Client: The site includes a lysine in a loop between two strands. What protein is that, and what faces it?

Consultant: The target is the biotin carboxyl carrier protein of acetyl-CoA carboxylase from Saccharopolyspora, possibly just one domain, and the binder is a nanobody. All structures and binding outcomes here come from computation, not measurement.

Client: I have this for the target: MDAQMPGVFYRRPSPEANPFIEPGSVVRPGQTLGLIEVMKTFNEVKADRVCRVSKILLDDGDEVDVGQTMFEVDEP

And this for the starting nanobody: EVQLVESGGGLVQPGGSLRLSCTASGMVFDIGVIGWYRQAPGNQRELAATIIAWGRTEYADSVKGRFTISRDKNTVYLQMNSLKPEDTAVYYCHLRKKFGSSPPDEYWGQGTQVTVSS

The predicted pose of the binder on its target:
């Protein structure tokens, strides 16, 4: 699952919160997986299908480029 | 409801220091940009400093090296050092939450007066 925009990636809504998902999570269409911040605007990264997230390749504060893989996914 | 409450303003001599605090009630500070704006008499309100929950900061050129913004959960601080008479203003805490194409939510405190005078 690849980034649709460049920016700064976050796994959670704040440093004190739990991550939106963990490796092994089964997600549904519209479920928030992470955030990409662009110039202080926060954009939700949402699943577009049912899948299992096998790996999360980025951490809070990592820069991400368009097309960069953020999550490895497989069949649930 | 989110309410922003500022404290720590006062009268100080040039070269002095003050520490402002802003506490958000009704929420834990999470997604958003908290900032300090200031307004001197007869001037437009201007940005002084911002911080996001993850700690990234930005400063107006007029305060760089003298002011430090920091965060502790749902409290944001502005440490003001080497104060000058031109720093005299009402300082307002501001929270802006902007998600994608949605209109931003903005919240303002009532302000705290900072006066730098001989």
């Amino acid at each position: 699952m690849d980034a649709q925009m460049p920016g700064v990636f976050y796994r959670r809504p704040s440093p004190e919160a739990n991550p939106f998902i963990e490796p092994g999570s089964v997600v549904r269409p519209g479920q928030t997986l992470g955030l990409i911040e662009v110039m202080k605007t926060f954009n939700e990264v949402k699943a577009d299908r049912v899948c299992r997230v096998s790996k999360i390749l980025l951490d809070d504060g990592d820069e991400v480029d368009v097309g960069q893989t953020m999550f490895e996914v497989d069949e649930p | 409801e989110v309410q922003l409450v500022e404290s720590g303003g006062g009268l100080v001599q040039p070269g002095g220091s003050l520490r402002l605090s802003c506490t958000a009630s009704g929420m834990v500070f999470d997604i958003g940009v908290i900032g300090w704006y200031r307004q001197a008499p007869g001037n437009q309100r201007e940005l002084a400093a911002t911080i996001i929950a993850w700690g990234r900061t930005e400063y107006a050129d007029s305060v760089k090296g003298r002011f430090t913004i920091s965060r502790d959960k749902n409290t944001v601080y502005l440490q003001m050092n080497s104060l000058k008479p031109e720093d005299t203003a009402v300082y307002y805490c501001h929270l802006r939450k902007k998600f994608g194409s949605s209109p931003p939510d903005e919240y303002w405190g009532q302000g705290t007066q900072v006066t730098v005078s001989s």

How do they meet?

Consultant: Numbering each chain sequentially, without an antibody scheme, that lysine is target K40. The binder's CDR2 reaches it, along with Y10, E37 and the P13–P15 loop. CDR1 touches target P13, L35 and F42, while CDR3 pairs with the backbone of F42. The best design so far serves as the template for each mutant.

Client: What do T50D in CDR2 and F99L in CDR3 do?

Consultant: Predicted affinity is higher, and this becomes the template. A hydrogen bond from T50 to target K40 becomes a salt bridge from D50. L99 keeps the phenylalanine's contact with target F42 and adds E44. Charge pairing or better fit could each be responsible.

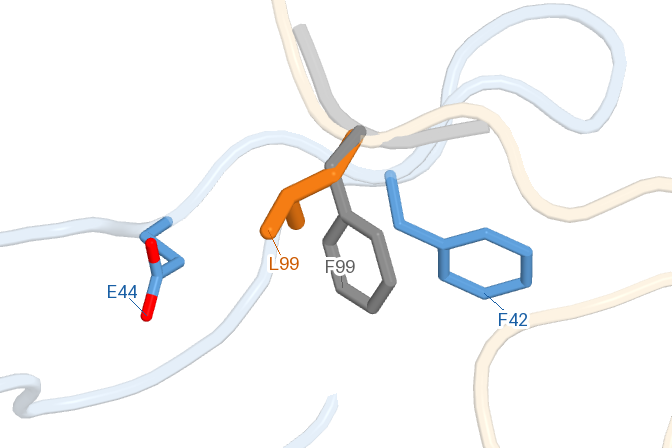
F99L beside target F42 and E44, with the old side chain gray, the new one orange and target residues blue. In every panel, a dashed line is a polar contact in that particular model; the text goes by what most predictions agree on, which may be fewer bonds.

Client: And L99Y?

Consultant: The modelled interaction gets much weaker. Leucine rests against target F42 and E44, whereas tyrosine only grazes T41 and F42. Its longer, rigid side chain probably fits poorly there.

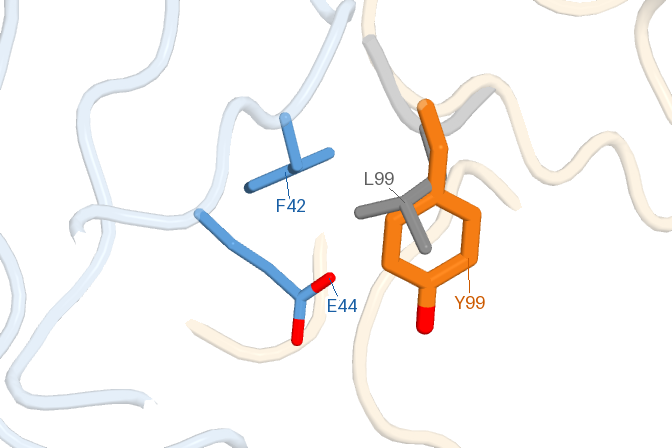
L99Y with target F42 and E44.

Client: How about I31R in CDR1, with W54E, R56H and E58S in CDR2?

Consultant: That is expected to hurt badly, and no reliable bound arrangement emerges. In the template, I31 touches target F42, W54 covers Y10 and the proline-rich loop, and R56 and E58 pair with E37 and K40. Putting charges in place of hydrophobic groups while removing both ion pairs is plausibly too much, though no single change can be blamed.

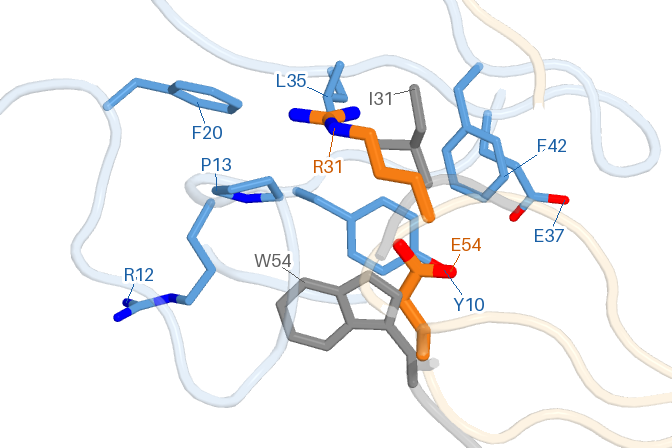
W54E and I31R laid onto the template's pose, near target Y10, P13, L35 and F42.

Client: What about W54M with K98N in CDR3?

Consultant: Predicted affinity is about the same, so the template stays. Methionine covers much of the tryptophan's patch, trading target P13 for R12. N98 keeps the backbone bond to F42 and adds a hydrogen bond to T41, while binder R56 loses its bond to Y10. Gains and losses may cancel.

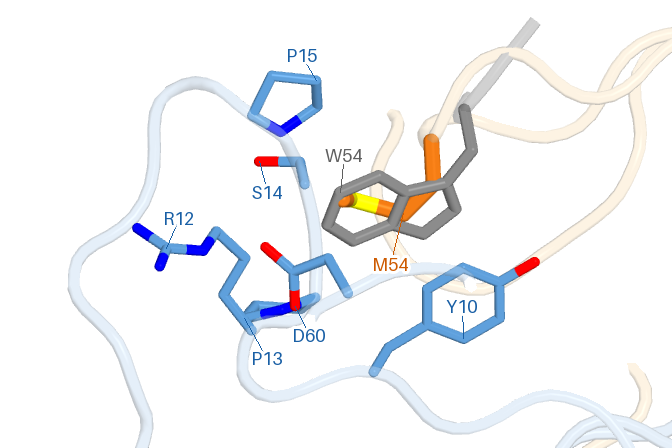
W54M among target Y10, R12, P13, S14, P15 and D60.

Client: Suppose we combine D30H and I31V in CDR1, A53M in CDR2, and L99Y.

Consultant: The modelled interaction gets weaker. H30 still touches target P13, V31 meets P13, L35 and F42, and M53 reaches S14. But Y99 keeps only E44, and the hydrogen bonds from binder G100 to F42 and R56 to Y10 disappear. L99Y is a suspect, given its result alone.

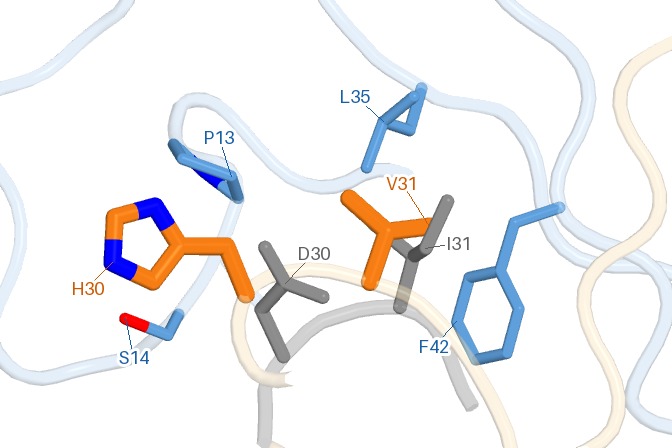
I31V and D30H near target P13, S14, L35 and F42.

Client: What happens with I52L in CDR2?

Consultant: Predicted affinity is lower. Isoleucine lightly brushes target Y10, E37 and K40, while leucine presses against K40 and F42. That added contact doesn't explain the loss, though the different branching may matter.

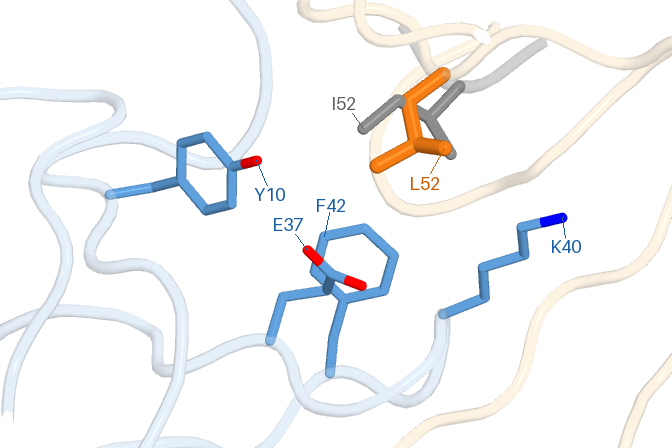
I52L amid target Y10, E37, K40 and F42.

Client: And I52F?

Consultant: Predicted affinity is far lower, with no dependable docking. Taken with leucine, this suggests the space between target Y10, E37 and K40 suits isoleucine's shape and has little room for a ring.

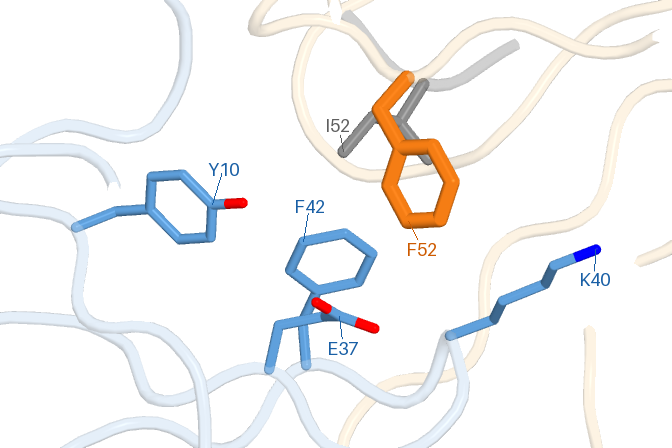
I52F with target Y10, E37, K40 and F42.

Client: What comes of F29R in CDR1, together with R56K, L99F and G100A?

Consultant: The set is expected to hurt greatly, and the binder's placement becomes uncertain. F29 only skims target S14 in the template, but the other changes affect the E37 salt bridge, the packing on F42 and E44, and the residue bonded to F42's backbone. Their effects can't be separated.

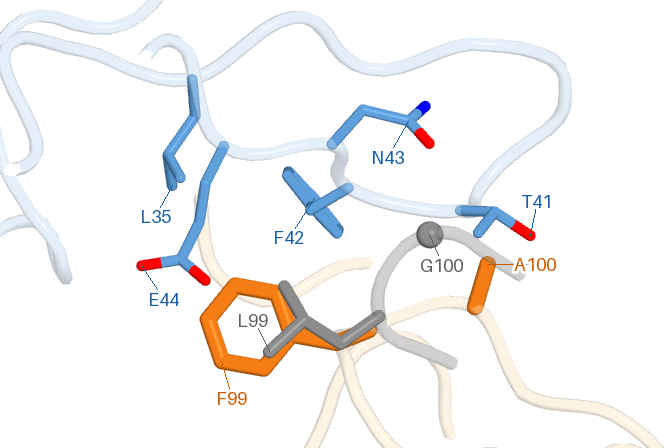
L99F and G100A beside target L35 and T41 through E44.

Client: How does D30E with R56E fare?

Consultant: The modelled interaction gets weaker. E30 keeps target P13 and adds S14. Position 56 gives up its salt bridge to E37 and hydrogen bond to Y10, and now holds a negative charge near E37. Repulsion is the likely cause, though the changes come as a pair.

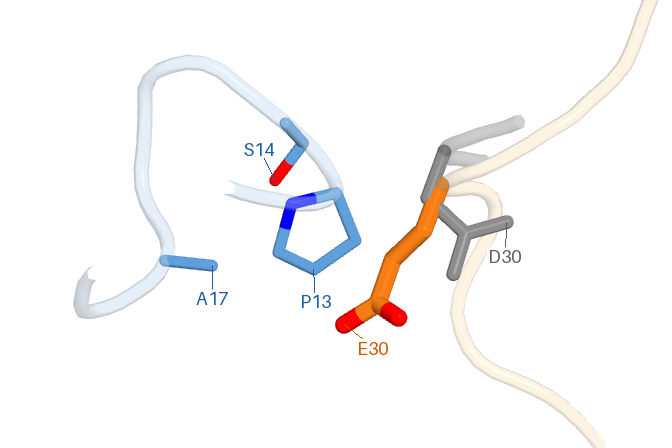
D30E near target P13, S14 and A17.

Client: And D30I with G100H?

Consultant: Predicted affinity is lower. I30 hardly reaches target P13, and H100 lies against N43 without glycine's backbone bond to F42. Binder I31 and L99 also lose F42. New contacts from binder F29 to P13 and A17 apparently don't compensate.

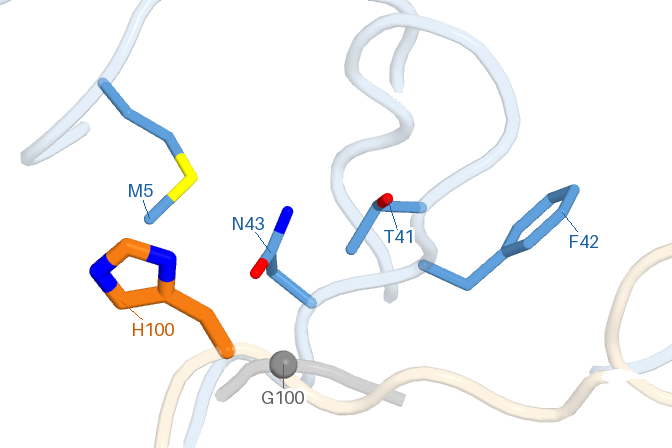
G100H with target M5, T41, F42 and N43.

Client: What about I31A, D50T, A53G and, in CDR3, S101L?

Consultant: Predicted affinity is much lower, and no convincing complex forms. The mutant shrinks a side chain touching target F42 and removes a salt bridge to K40, both plausible costs. A53 and S101 have little or no contact in the template, but that doesn't clear those changes.

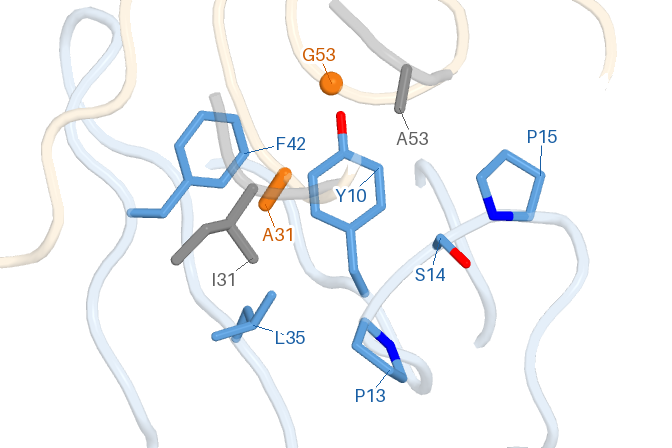
I31A and A53G near target Y10, P13, S14, P15, L35 and F42.

Client: What does D30G do alone?

Consultant: The modelled interaction is essentially unchanged, and the template stays. Aspartate leans on target P13, while glycine makes only glancing contact with P13, S14 and F42. This side chain seems dispensable.

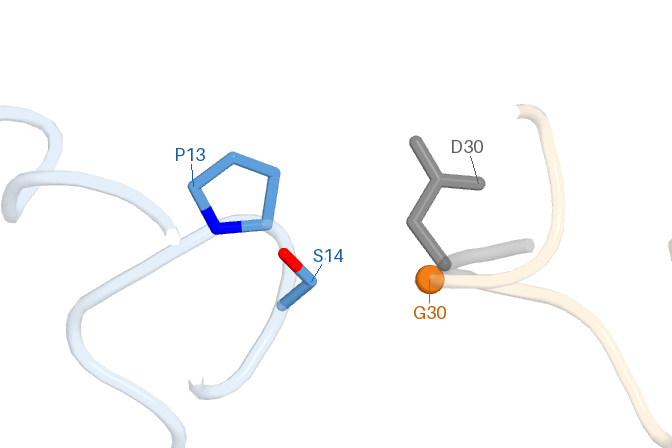
D30G beside target P13 and S14.

Client: And W54V?

Consultant: It is expected to hurt. Valine keeps target Y10, P15 and D60 but loses P13 and S14, and other contacts shift too. Since methionine is tolerated alongside K98N, reach across this loop may matter more than aromaticity.

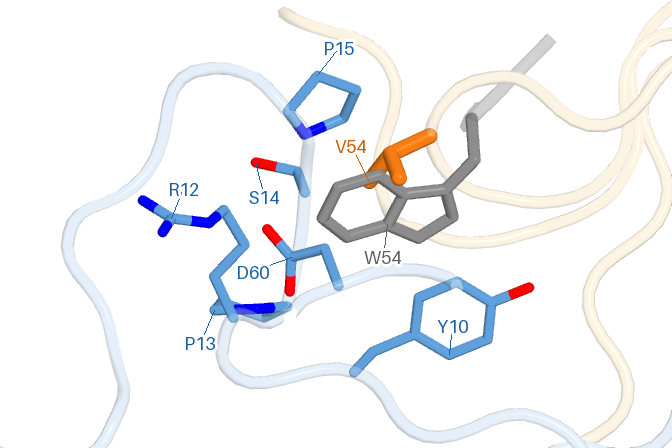
W54V among target Y10, R12, P13, S14, P15 and D60.

Client: What about G55L in CDR2?

Consultant: The modelled interaction gets stronger, making this the template. Glycine has no steady contact, whereas leucine lies against target Y10 and D60, probably burying more of the tyrosine ring. Binder I31 also gains a backbone bond to P13 and contact with L35, although D30 loses P13 and L99 loses E44.

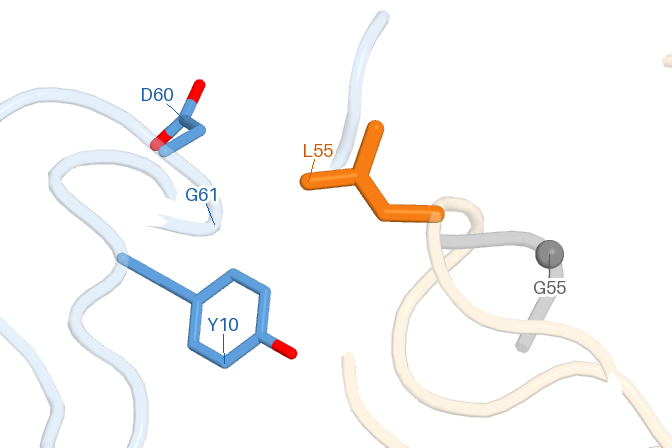
G55L with target Y10, D60 and G61.

Client: How does I31Y do?

Consultant: Predicted affinity is higher, so it is carried forward. Tyrosine keeps the same backbone bond to target P13 and the same packing partners, P13, L35 and F42, while binder L99 regains E44. The ring may fill this hydrophobic patch better, but the contacts alone don't establish that.

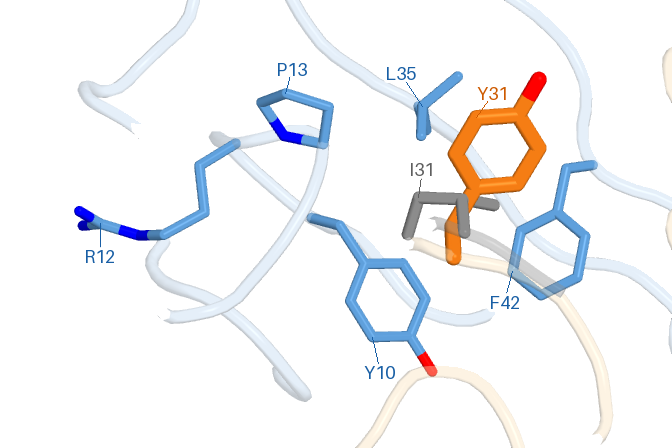
I31Y near target Y10, R12, P13, L35 and F42.

Client: And A53G with R96Y, G100N and S101D in CDR3?

Consultant: Together they are expected to help, and all enter the template. N100 keeps the backbone bond to target F42 and adds hydrogen bonds to E44's backbone and side chain. G53 eases away from Y10 and F42, Y96 newly brushes K40, and position 101 still has no steady partner. Elsewhere, binder Y31 loses its packing on P13, and L99 on F42. In the framework, K73 gains a hydrogen bond to target E16, though D72 brings a like charge near it. The asparagine's bonds are an appealing explanation, but no mutant isolates them.

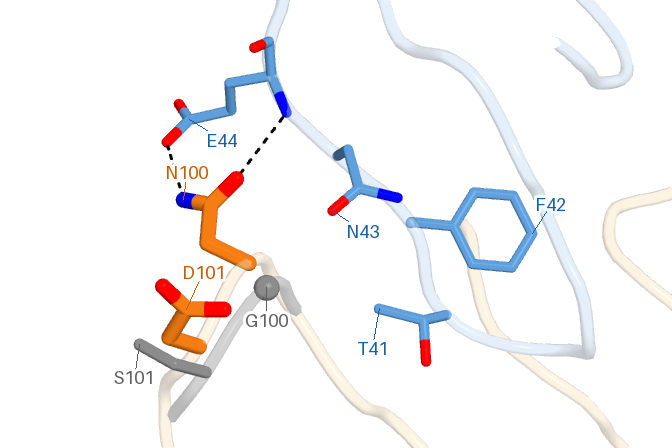
G100N and S101D beside target T41, F42, N43 and E44.

Client: Which design is best overall?

Consultant: That one, with far higher predicted affinity than the start and a confidently modelled interface. It carries I31Y, T50D, A53G, G55L, R96Y, F99L, G100N and S101D.

Its sequence is: EVQLVESGGGLVQPGGSLRLSCTASGMVFDYGVIGWYRQAPGNQRELAADIIGWLRTEYADSVKGRFTISRDKNTVYLQMNSLKPEDTAVYYCHLYKKLNDSPPDEYWGQGTQVTVSS

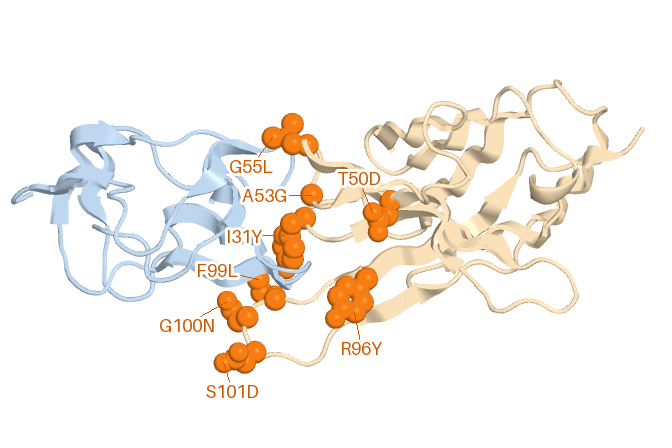
The final complex, with the target pale blue, the binder pale orange and side chains that differ from the start as orange spheres.

Client: So what does this target want from a binder?

Consultant: The predictions favor complementary charges: acids at binder positions 50 and 58 for target K40, and arginine at 56 for E37. They favor broad hydrophobic cover, with tyrosine at 31 against L35 and F42, a large side chain at 54 over Y10 and the proline-rich loop, and leucine at 55 against Y10 and D60. Isoleucine is preferred at 52. In CDR3, they favor backbone pairing from 98 and 100 to F42, with leucine at 99 and probably asparagine at 100 meeting E44.

They argue against leucine or phenylalanine at 52, valine at 54 and tyrosine at 99. With less certainty, because the evidence comes from combined changes, they also disfavor an acid at 56 and changes that break the backbone pairing with target F42.